The target is an IclR family transcriptional regulator from Microbacteriaceae.

Target sequence: MATIKVLANARQLVDALAEHGPLSPAEAAELIRVPRPSVYRLAGALEAVDLVETLPDARIALSRRWLHLADAARSATTEWAGVDAVLDGIVDATGQTAFLSVPRANGAVCVAWSPGRGVGVLLLKPGRSLPYHAGAAGRVLLAFQQPDPEALIADAPLPALTPRTLVDADALRADIAATRKRGYSVSDEDVTVGIGALGVPVRDARGAVRASLSLSGFAEAIREAEEEYVGVLRDAVTRISPA

Starting minibinder, the first template: SNLETLTFKELMEILAEYYEELKDKIAKGERLKGLSIKEMRSLARQMEWILENPEKAGGNDLRSIIRFSERVF

Modelled complex:
């Protein structure tokens, strides 16, 4: 079944606005690689349903309705009740940003987070998807077959986000094997240069891996405190009980 | 600050200024507020990467680094 193209283009516009903030129609057209008339049509359609708005300077912006939608999405999930307090506890203990991420078709999706105190740029934010092979959240899920890493490798080329991203199939397989053996994932500048992360699996009562619990910060801080931070994550994960 | 009104190019110019100042502070051993020299080196590598690869960052990513820099410089 073919993807509905107008929805795919609308997703691209919304994602560009989330990544860049308000954009002129010319800027948006360049970023998402569509003609300017298409941007006007997309923005008009999205504005008609209150998903974007036109600013006085003619730039397109995400509407404030997205704040309501985000709250509704957060409230709809009782599976992760109490997780915000666990994430806050990780931040209190480490100073590093903490994340809960779940497996989805196109990658690991952050569904809850608590911001740390030391880093201003983190590419993994609530609702943002990262490819499974990049970052601690995705690789710990791969290590525990959520999803099957061979299906991921066979499906499409692995995009490089940085020079350290594991894009070679054998390198990725080796990292997955190491992650499985030690019980936690290590991300070292493979999503964002200068940023490191650590991740552990979150299991349900039956032992099935349902999510990843991770933390991230400056790469040097993560490297220096790896053992300590893994201990914090392993302790914190015992307080998460997915329904 | 009024970062929401700045273009991507203007944000990159501000980032470049912070990057130059950060390199000077690292060379002098002068710490930013709440950061070790090693953490400052990680930040410097991040700034350098974005300056050399602007397509890898969005305007909101730049605003976040600049706001962080305003707090620690």
């Amino acid at each position: 079944m073919a993807t509905i193209k107008v929805l795919a283009n609308a997703r691209q516009l919304v994602d560009a606005l989330a990544e860049h903030g308000p954009l002129s129609p010319a800027e948006a057209a360049e970023l998402i690689r569509v003609p300017r008339p298409s941007v006007y049509r997309l923005a008009g359609a999205l504005e008609a349903v209150d998903l974007v708005e036109t600013l006085p300077d003619a730039r397109i912006a995400l509407s404030r309705r997205w704040l309501h939608l985000a709250d509704a999405a957060r409230s709809a999930t009782t599976e992760w009740a109490g997780v915000d307090a666990v994430l806050d506890g990780i931040v209190d203990a480490t100073g590093q940003t903490a994340f809960l991420s779940v497996p989805r078709a196109n990658g690991a999706v952050c569904v809850a987070w608590s911001p740390g105190r030391g880093v201003g740029v983190l590419l993994l934010k609530p609702g943002r998807s990262l490819p499974y092979h990049a970052g601690a959240a995705g690789r710990v899920l791969l290590a525990f077959q959520q999803p099957d890493p061979e299906a991921l490798i066979a499906d499409a080329p692995l995009p490089a986000l940085t020079p350290r991203t594991l894009v070679d199939a054998d390198a990725l397989r080796a990292d997955i094997a190491a992650t499985r053996k030690r019980g936690y994932s290590v991300s070292d500048e493979d999503v964002t240069v200068g940023i490191g992360a650590l991740g552990v699996p979150v299991r349900d009562a039956r032992g099935a891996v349902r999510a990843s619990l991770s933390l991230s910060g400056f790469a040097e801080a993560i490297r220096e405190a790896e053992e300590e931070y893994v201990g914090v994550l392993r302790d914190a994960v015992t307080r998460i009980s997915p329904a | 600050s009024n970062l929401e009104t700045l273009t991507f190019k203007e944000l990159m110019e501000i980032l470049a200024e912070y990057y130059e100042e950060l390199k000077d502070k690292i060379a002098k051993g002068e710490r930013l507020k709440g950061l070790s020299i090693k953490e400052m080196r990680s930040l410097a590598r991040q700034m350098e990467w974005i300056l050399e690869n602007p397509e890898k960052a969005g305007g909101n990513d730049l605003r976040s680094i600049i706001r962080f820099s305003e707090r620690v410089f």

Every structure and outcome here is a computed prediction, with nothing measured in a lab.

## Candidate 1: E39R

The binder bearing E39R is predicted to engage the target far less tightly than the template does. In binder helix 2, E39 rests against target F218 and A221. With a longer, oppositely charged arginine there, the binder cannot be placed reliably.

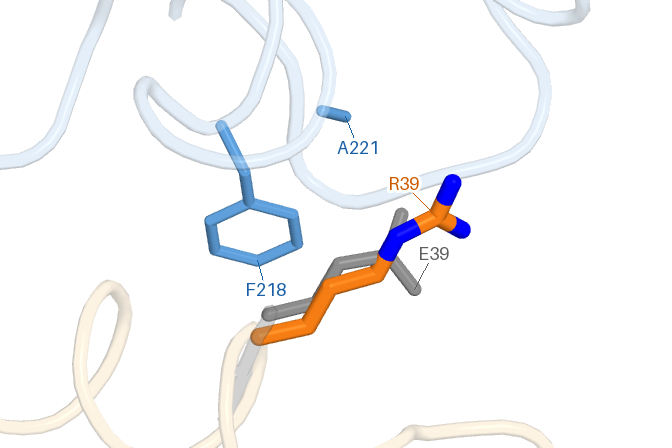
E39R near target F218 and A221, with the old side chain gray, the new one orange and target residues blue. Throughout, dashed lines are the polar contacts of just the one model drawn; the description keeps to bonds found in a majority of the models.

## Candidate 2: R45Y, W49L, R63Q

As I read the prediction, R45Y, W49L and R63Q together are a large loss for binding. Binder R45 forms salt bridges with target E189 and E220, W49 covers target T162, P163 and V193, and R63 hydrogen-bonds to the target's H20 backbone. The candidate has no dependable pose, and no single mutation can be blamed.

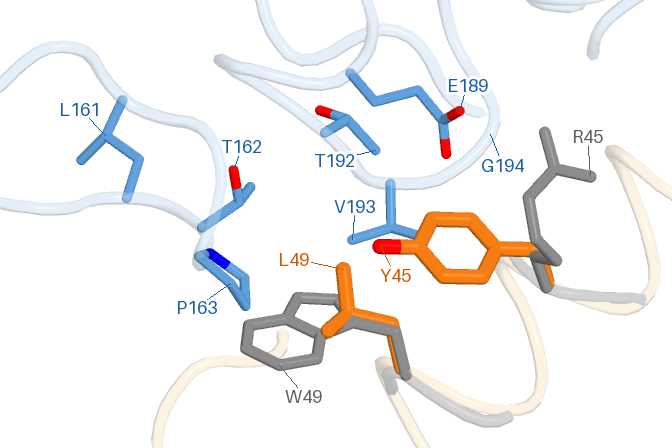
R45Y and W49L laid onto the template's pose, near target T162, P163, E189 and V193.

## Candidate 3: S64E

Summary for S64E: a neutral change in predicted binding. This helix 3 position trades a hydrogen bond to the target's G120 backbone for a salt bridge with target K125. The exchange seems about even, and the template keeps serine.

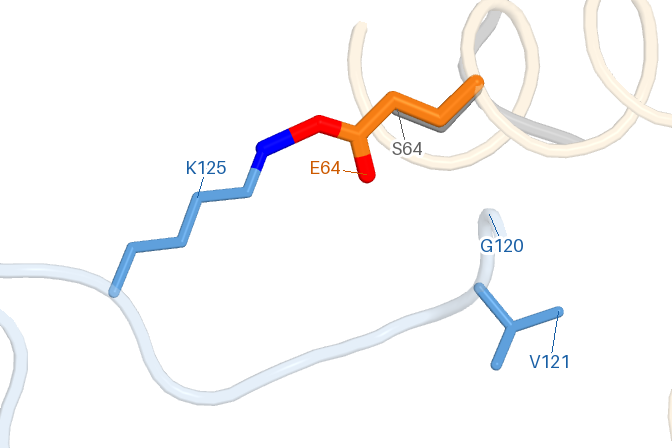
S64E beside target G120, V121 and K125.

## Candidate 4: L43R, G58L, F68G

For L43R, G58L and F68G, the predicted direction of binding is steeply downward. Binder R43 still meets target F218, and loop residue L58 settles against target E19 and H20. Glycine at binder position 68, however, gives up the ring that covered target G118, V119 and F218. Lost packing and a charge beside F218 may both contribute.

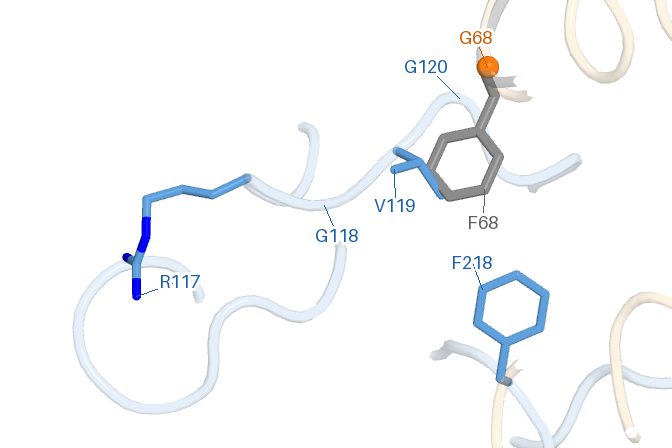
F68G with target G118, V119 and F218.

## Candidate 5: L43T

L43T on the binder: predicted binding far down against the template. In helix 2, L43 leans on target F218, and with threonine no reliable complex emerges. A shorter, more polar side chain probably covers that aromatic ring poorly.

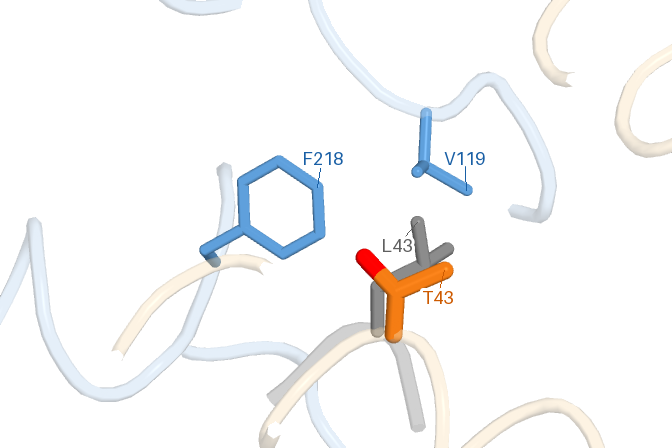
L43T beside target V119 and F218.

## Candidate 6: F8L, S42E, N60L

The binder bearing F8L, S42E and N60L is expected to hold the target far less tightly than the template does. Binder F8 touches target H20, S42 fits against target G194 and F218, and the S42 and N60 side chains hydrogen-bond to the target backbone. Crowding or lost hydrogen bonds could matter, but the candidate's placement is too uncertain to tell.

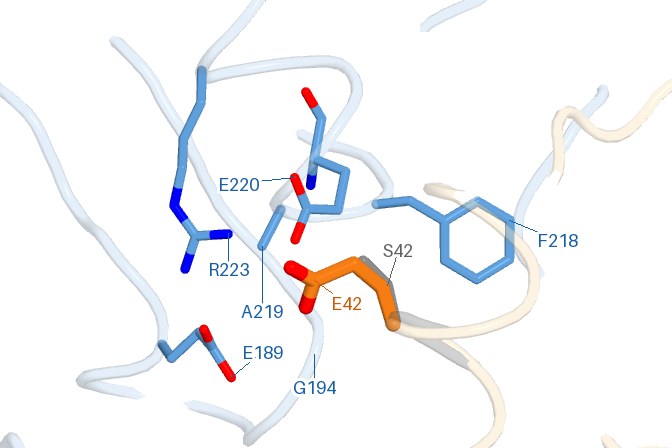
S42E laid onto the template's pose, near target G194, F218 and E220.

## Candidate 7: K38F, E39T, Q46F

The way I see it, combining K38F, E39T and Q46F is a large predicted loss. Binder position 38 loses its salt bridge to target E224, position 39 leaves target A221, and F46 lies against target T192 and I195. The binder shifts, and its R45 parts from target E220. These helix 2 effects cannot be separated.

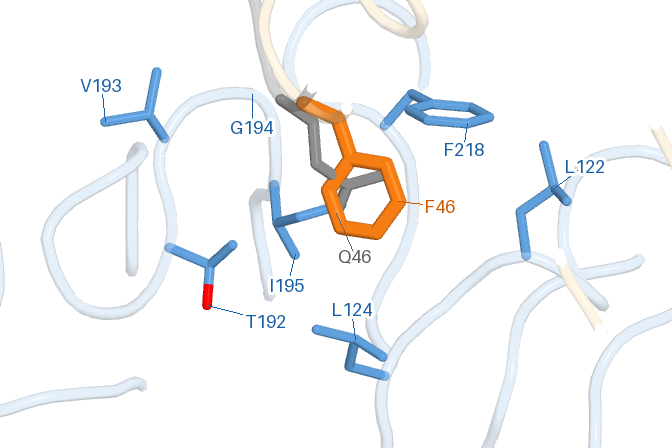
Q46F among target T192, I195 and F218.

## Candidate 8: R63H

Summary for R63H: a predicted setback. In helix 3, arginine reaches the target's H20 backbone, whereas histidine, perhaps too short, makes no lasting contact. Binder K56 also loses its hydrogen bond to target A160, and a new salt bridge from binder D61 to target K125 apparently does not compensate.

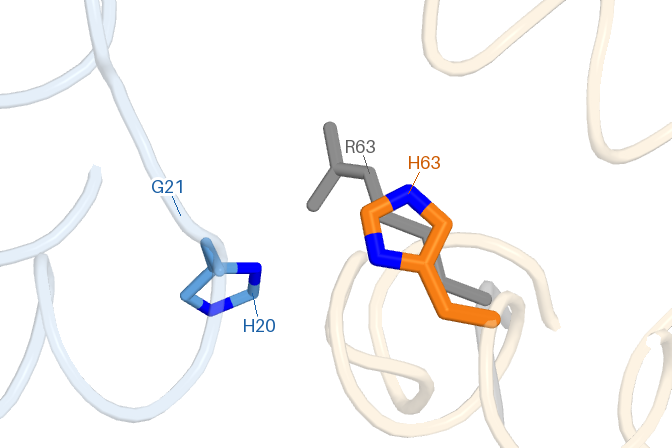
R63H near target H20 and G21.

## Candidate 9: G59L

With G59L, the direction of modelled binding is downward. The backbone of binder G59, in helix 3, hydrogen-bonds to target E19 and H20. Leucine loses those bonds and only grazes H20, suggesting that it disturbs this close backbone approach.

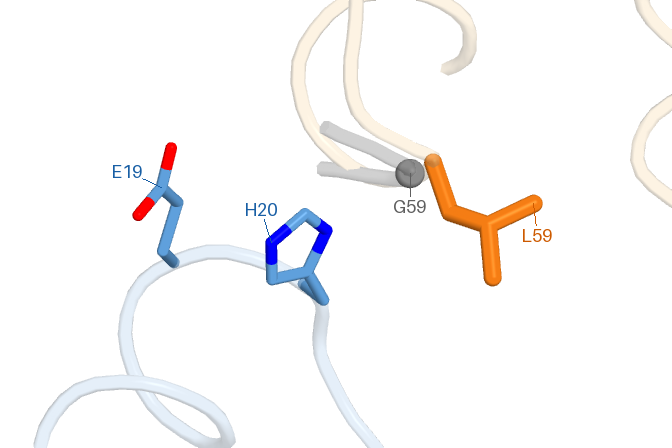
G59L beside target E19 and H20.

## Candidate 10: L43K

L43K on the binder: computed binding sharply down against the template. Lysine still touches target F218, but binder Q46 and K56 lose contact with target T192 and A160, respectively. Together with the threonine and arginine candidates, this suggests position 43 needs a hydrophobic side chain.

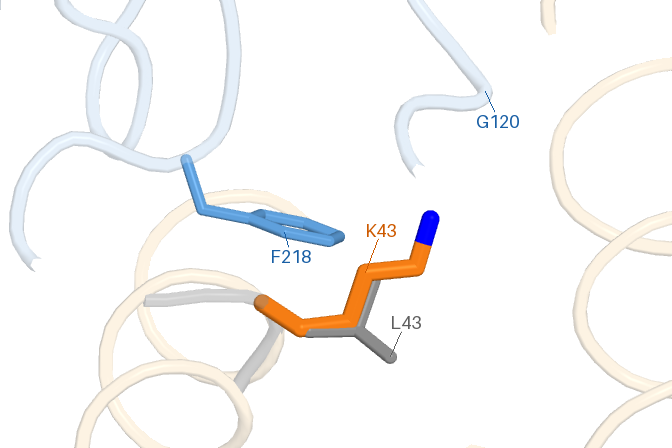
L43K with target G120 and F218.

## Candidate 11: Q46L

The binder bearing Q46L is predicted to engage the target more tightly than the template does. In helix 2, glutamine lies against target V121 and T192, while leucine meets target V119, plausibly suiting this nonpolar patch better. Binder I65 also reaches V119, R71 bonds to the target's R117 backbone, and K56 switches from target A160 to L161. This candidate becomes the template.

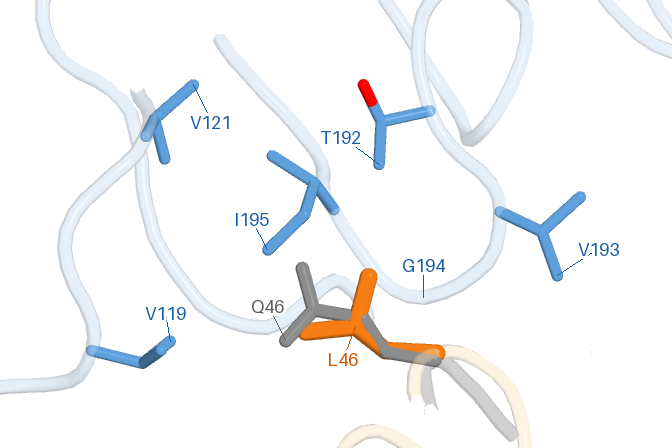
Q46L among target V119, V121, T192 and I195.

## Candidate 12: E39N, G58A, R63M

To my eye, E39N, G58A and R63M add up to a loss in predicted binding. Binder N39 keeps target F218 but leaves A221, A58 touches target E19, and M63 lacks arginine's bond to target H20. Binder G59 also loses its backbone bond to E19. Any of these losses could contribute.

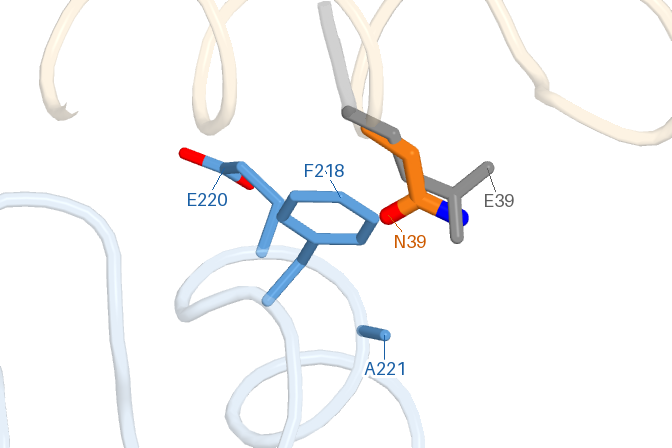
E39N near target F218, E220 and A221.

## Candidate 13: G59N

Summary for G59N: a neutral change, as modelled. Asparagine gives up the backbone bond to target E19 but adds packing and a hydrogen bond with target H20. These may offset each other, and the template keeps glycine.

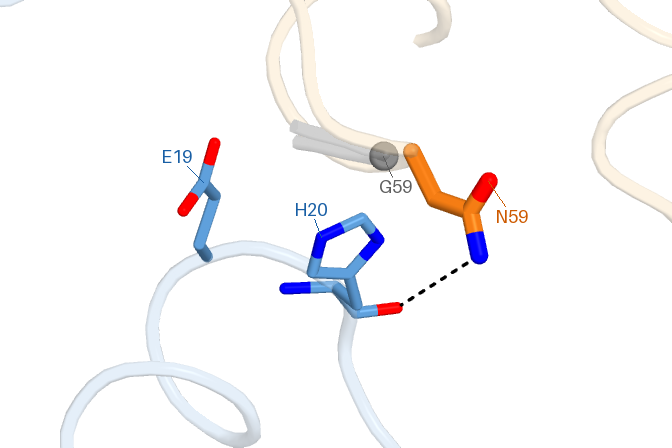
G59N beside target E19 and H20.

## Candidate 14: K56W

For K56W, predicted binding heads steeply downward. From a binder loop, lysine hydrogen-bonds to the target's L161 backbone, which tryptophan merely brushes. A slender, flexible donor seems to suit this site, though that contact hardly explains so large a drop.

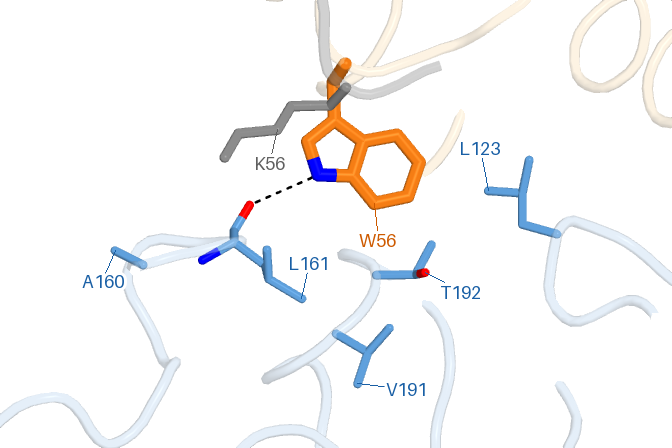
K56W near target A160, L161 and V191.

## Candidate 15: G59A

G59A on the binder: predicted binding flat against the template, which stays unchanged. Alanine preserves the backbone bonds to target E19 and H20 and nestles against H20. Position 59 appears to tolerate a side chain provided hydrogen bonding survives, as it does with asparagine but not leucine.

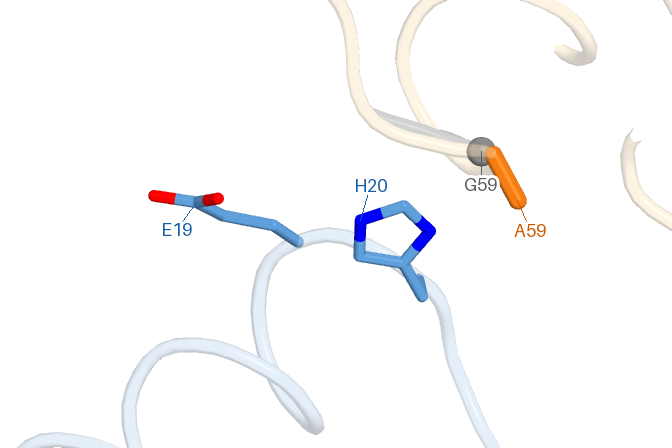
G59A beside target E19 and H20.

## Candidate 16: E4D, L46I, R63V

The binder bearing E4D, L46I and R63V is modelled as engaging less tightly than the template. Binder loop residue D4 retains the backbone bond to target R59, and I46 moves from target V119 to G194, I195 and F218. Binder V63 loses the bond to target H20, echoing R63H, though its share is not isolated.

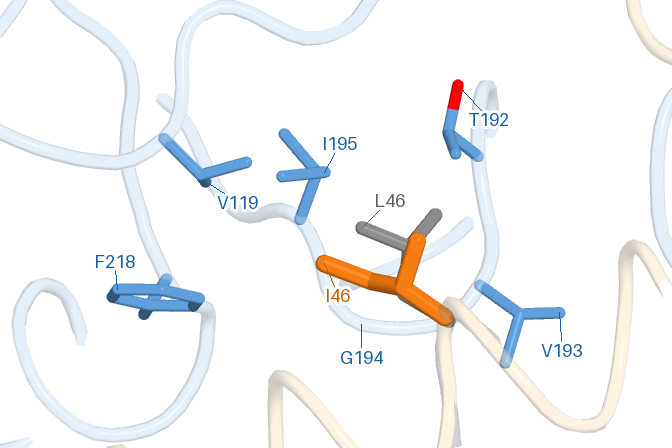
L46I among target V119, G194, I195 and F218.

## Candidate 17: R45H

As I see it, R45H is a non-event for predicted binding. Histidine in helix 2 forfeits the salt bridges to target E189 and E220, but also removes a positive charge near target R223. Lost attraction and relieved repulsion may cancel. The template keeps arginine.

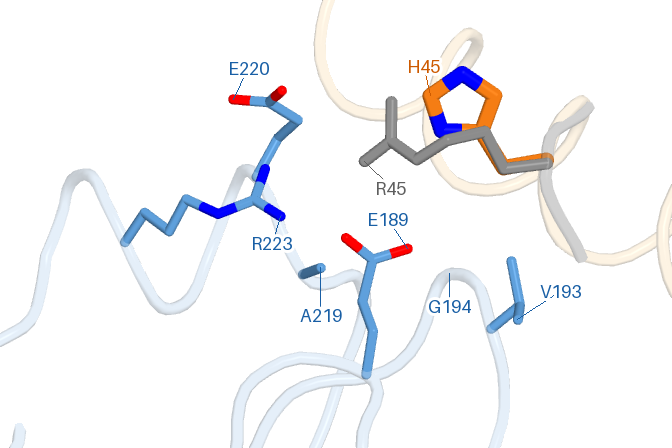
R45H near target E189, E220 and R223.

## Candidate 18: L35M, K38A, L43F

Summary for L35M, K38A and L43F: a predicted improvement. Binder loop residue M35 now rests on target F218, which L35 only skimmed, and F43 brings an aromatic ring against the same residue. Binder A38 still touches target E220 but loses the salt bridge to E224. Fuller coverage of F218 may explain the gain, though no mutation is tested alone. All three enter the template.

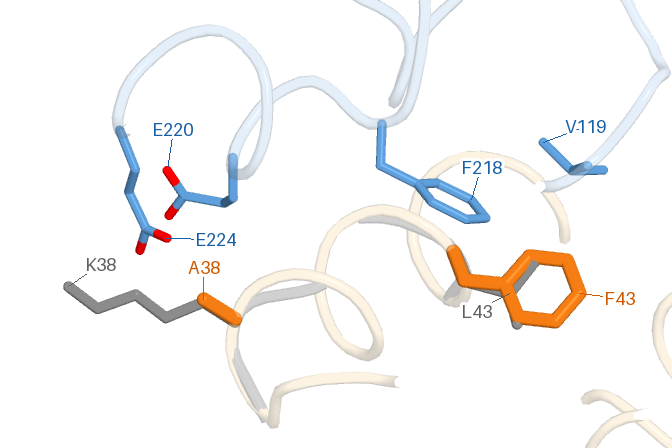
K38A and L43F with target V119, F218, E220 and E224.

## The resulting design

The best design carries L35M, K38A, L43F and Q46L. It is predicted to bind far better than the starting design, with a confidently modelled interface.

Final sequence: SNLETLTFKELMEILAEYYEELKDKIAKGERLKGMSIAEMRSFARLMEWILENPEKAGGNDLRSIIRFSERVF

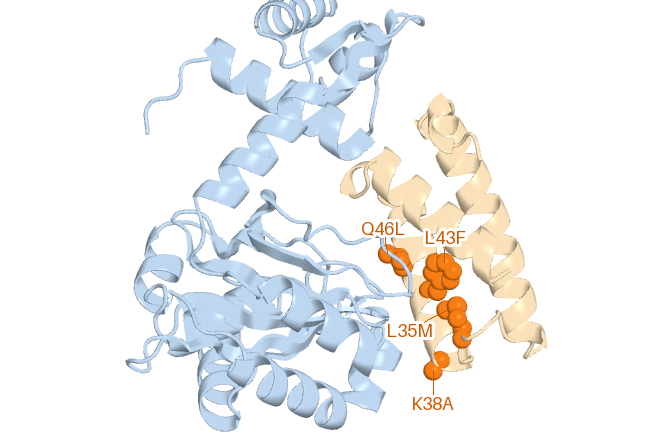
The final complex, with the target pale blue, the binder pale orange and side chains that differ from the start as orange spheres.

## What this target wants

The predictions favor hydrophobic coverage of target F218 and the patch around V119, V121 and I195. On the binder, that means leucine or phenylalanine at 43 and leucine at 46, accompanied by M35, I65 and F68, with W49 covering target T162 and V193.

Around this core, they favor hydrogen bonds to the target backbone, most clearly from the long donors at binder K56 and R63. Binder S42 and N60 make such bonds too, although neither is tested alone. Individual salt bridges seem less important, since adding one at binder position 64 or removing those at 45 changes little.

The predictions argue against charged or small polar residues at binder position 43, arginine at 39, tryptophan at 56 and replacements that cost R63 its hydrogen bond. At binder position 59, they accept glycine, alanine or asparagine and disfavor leucine.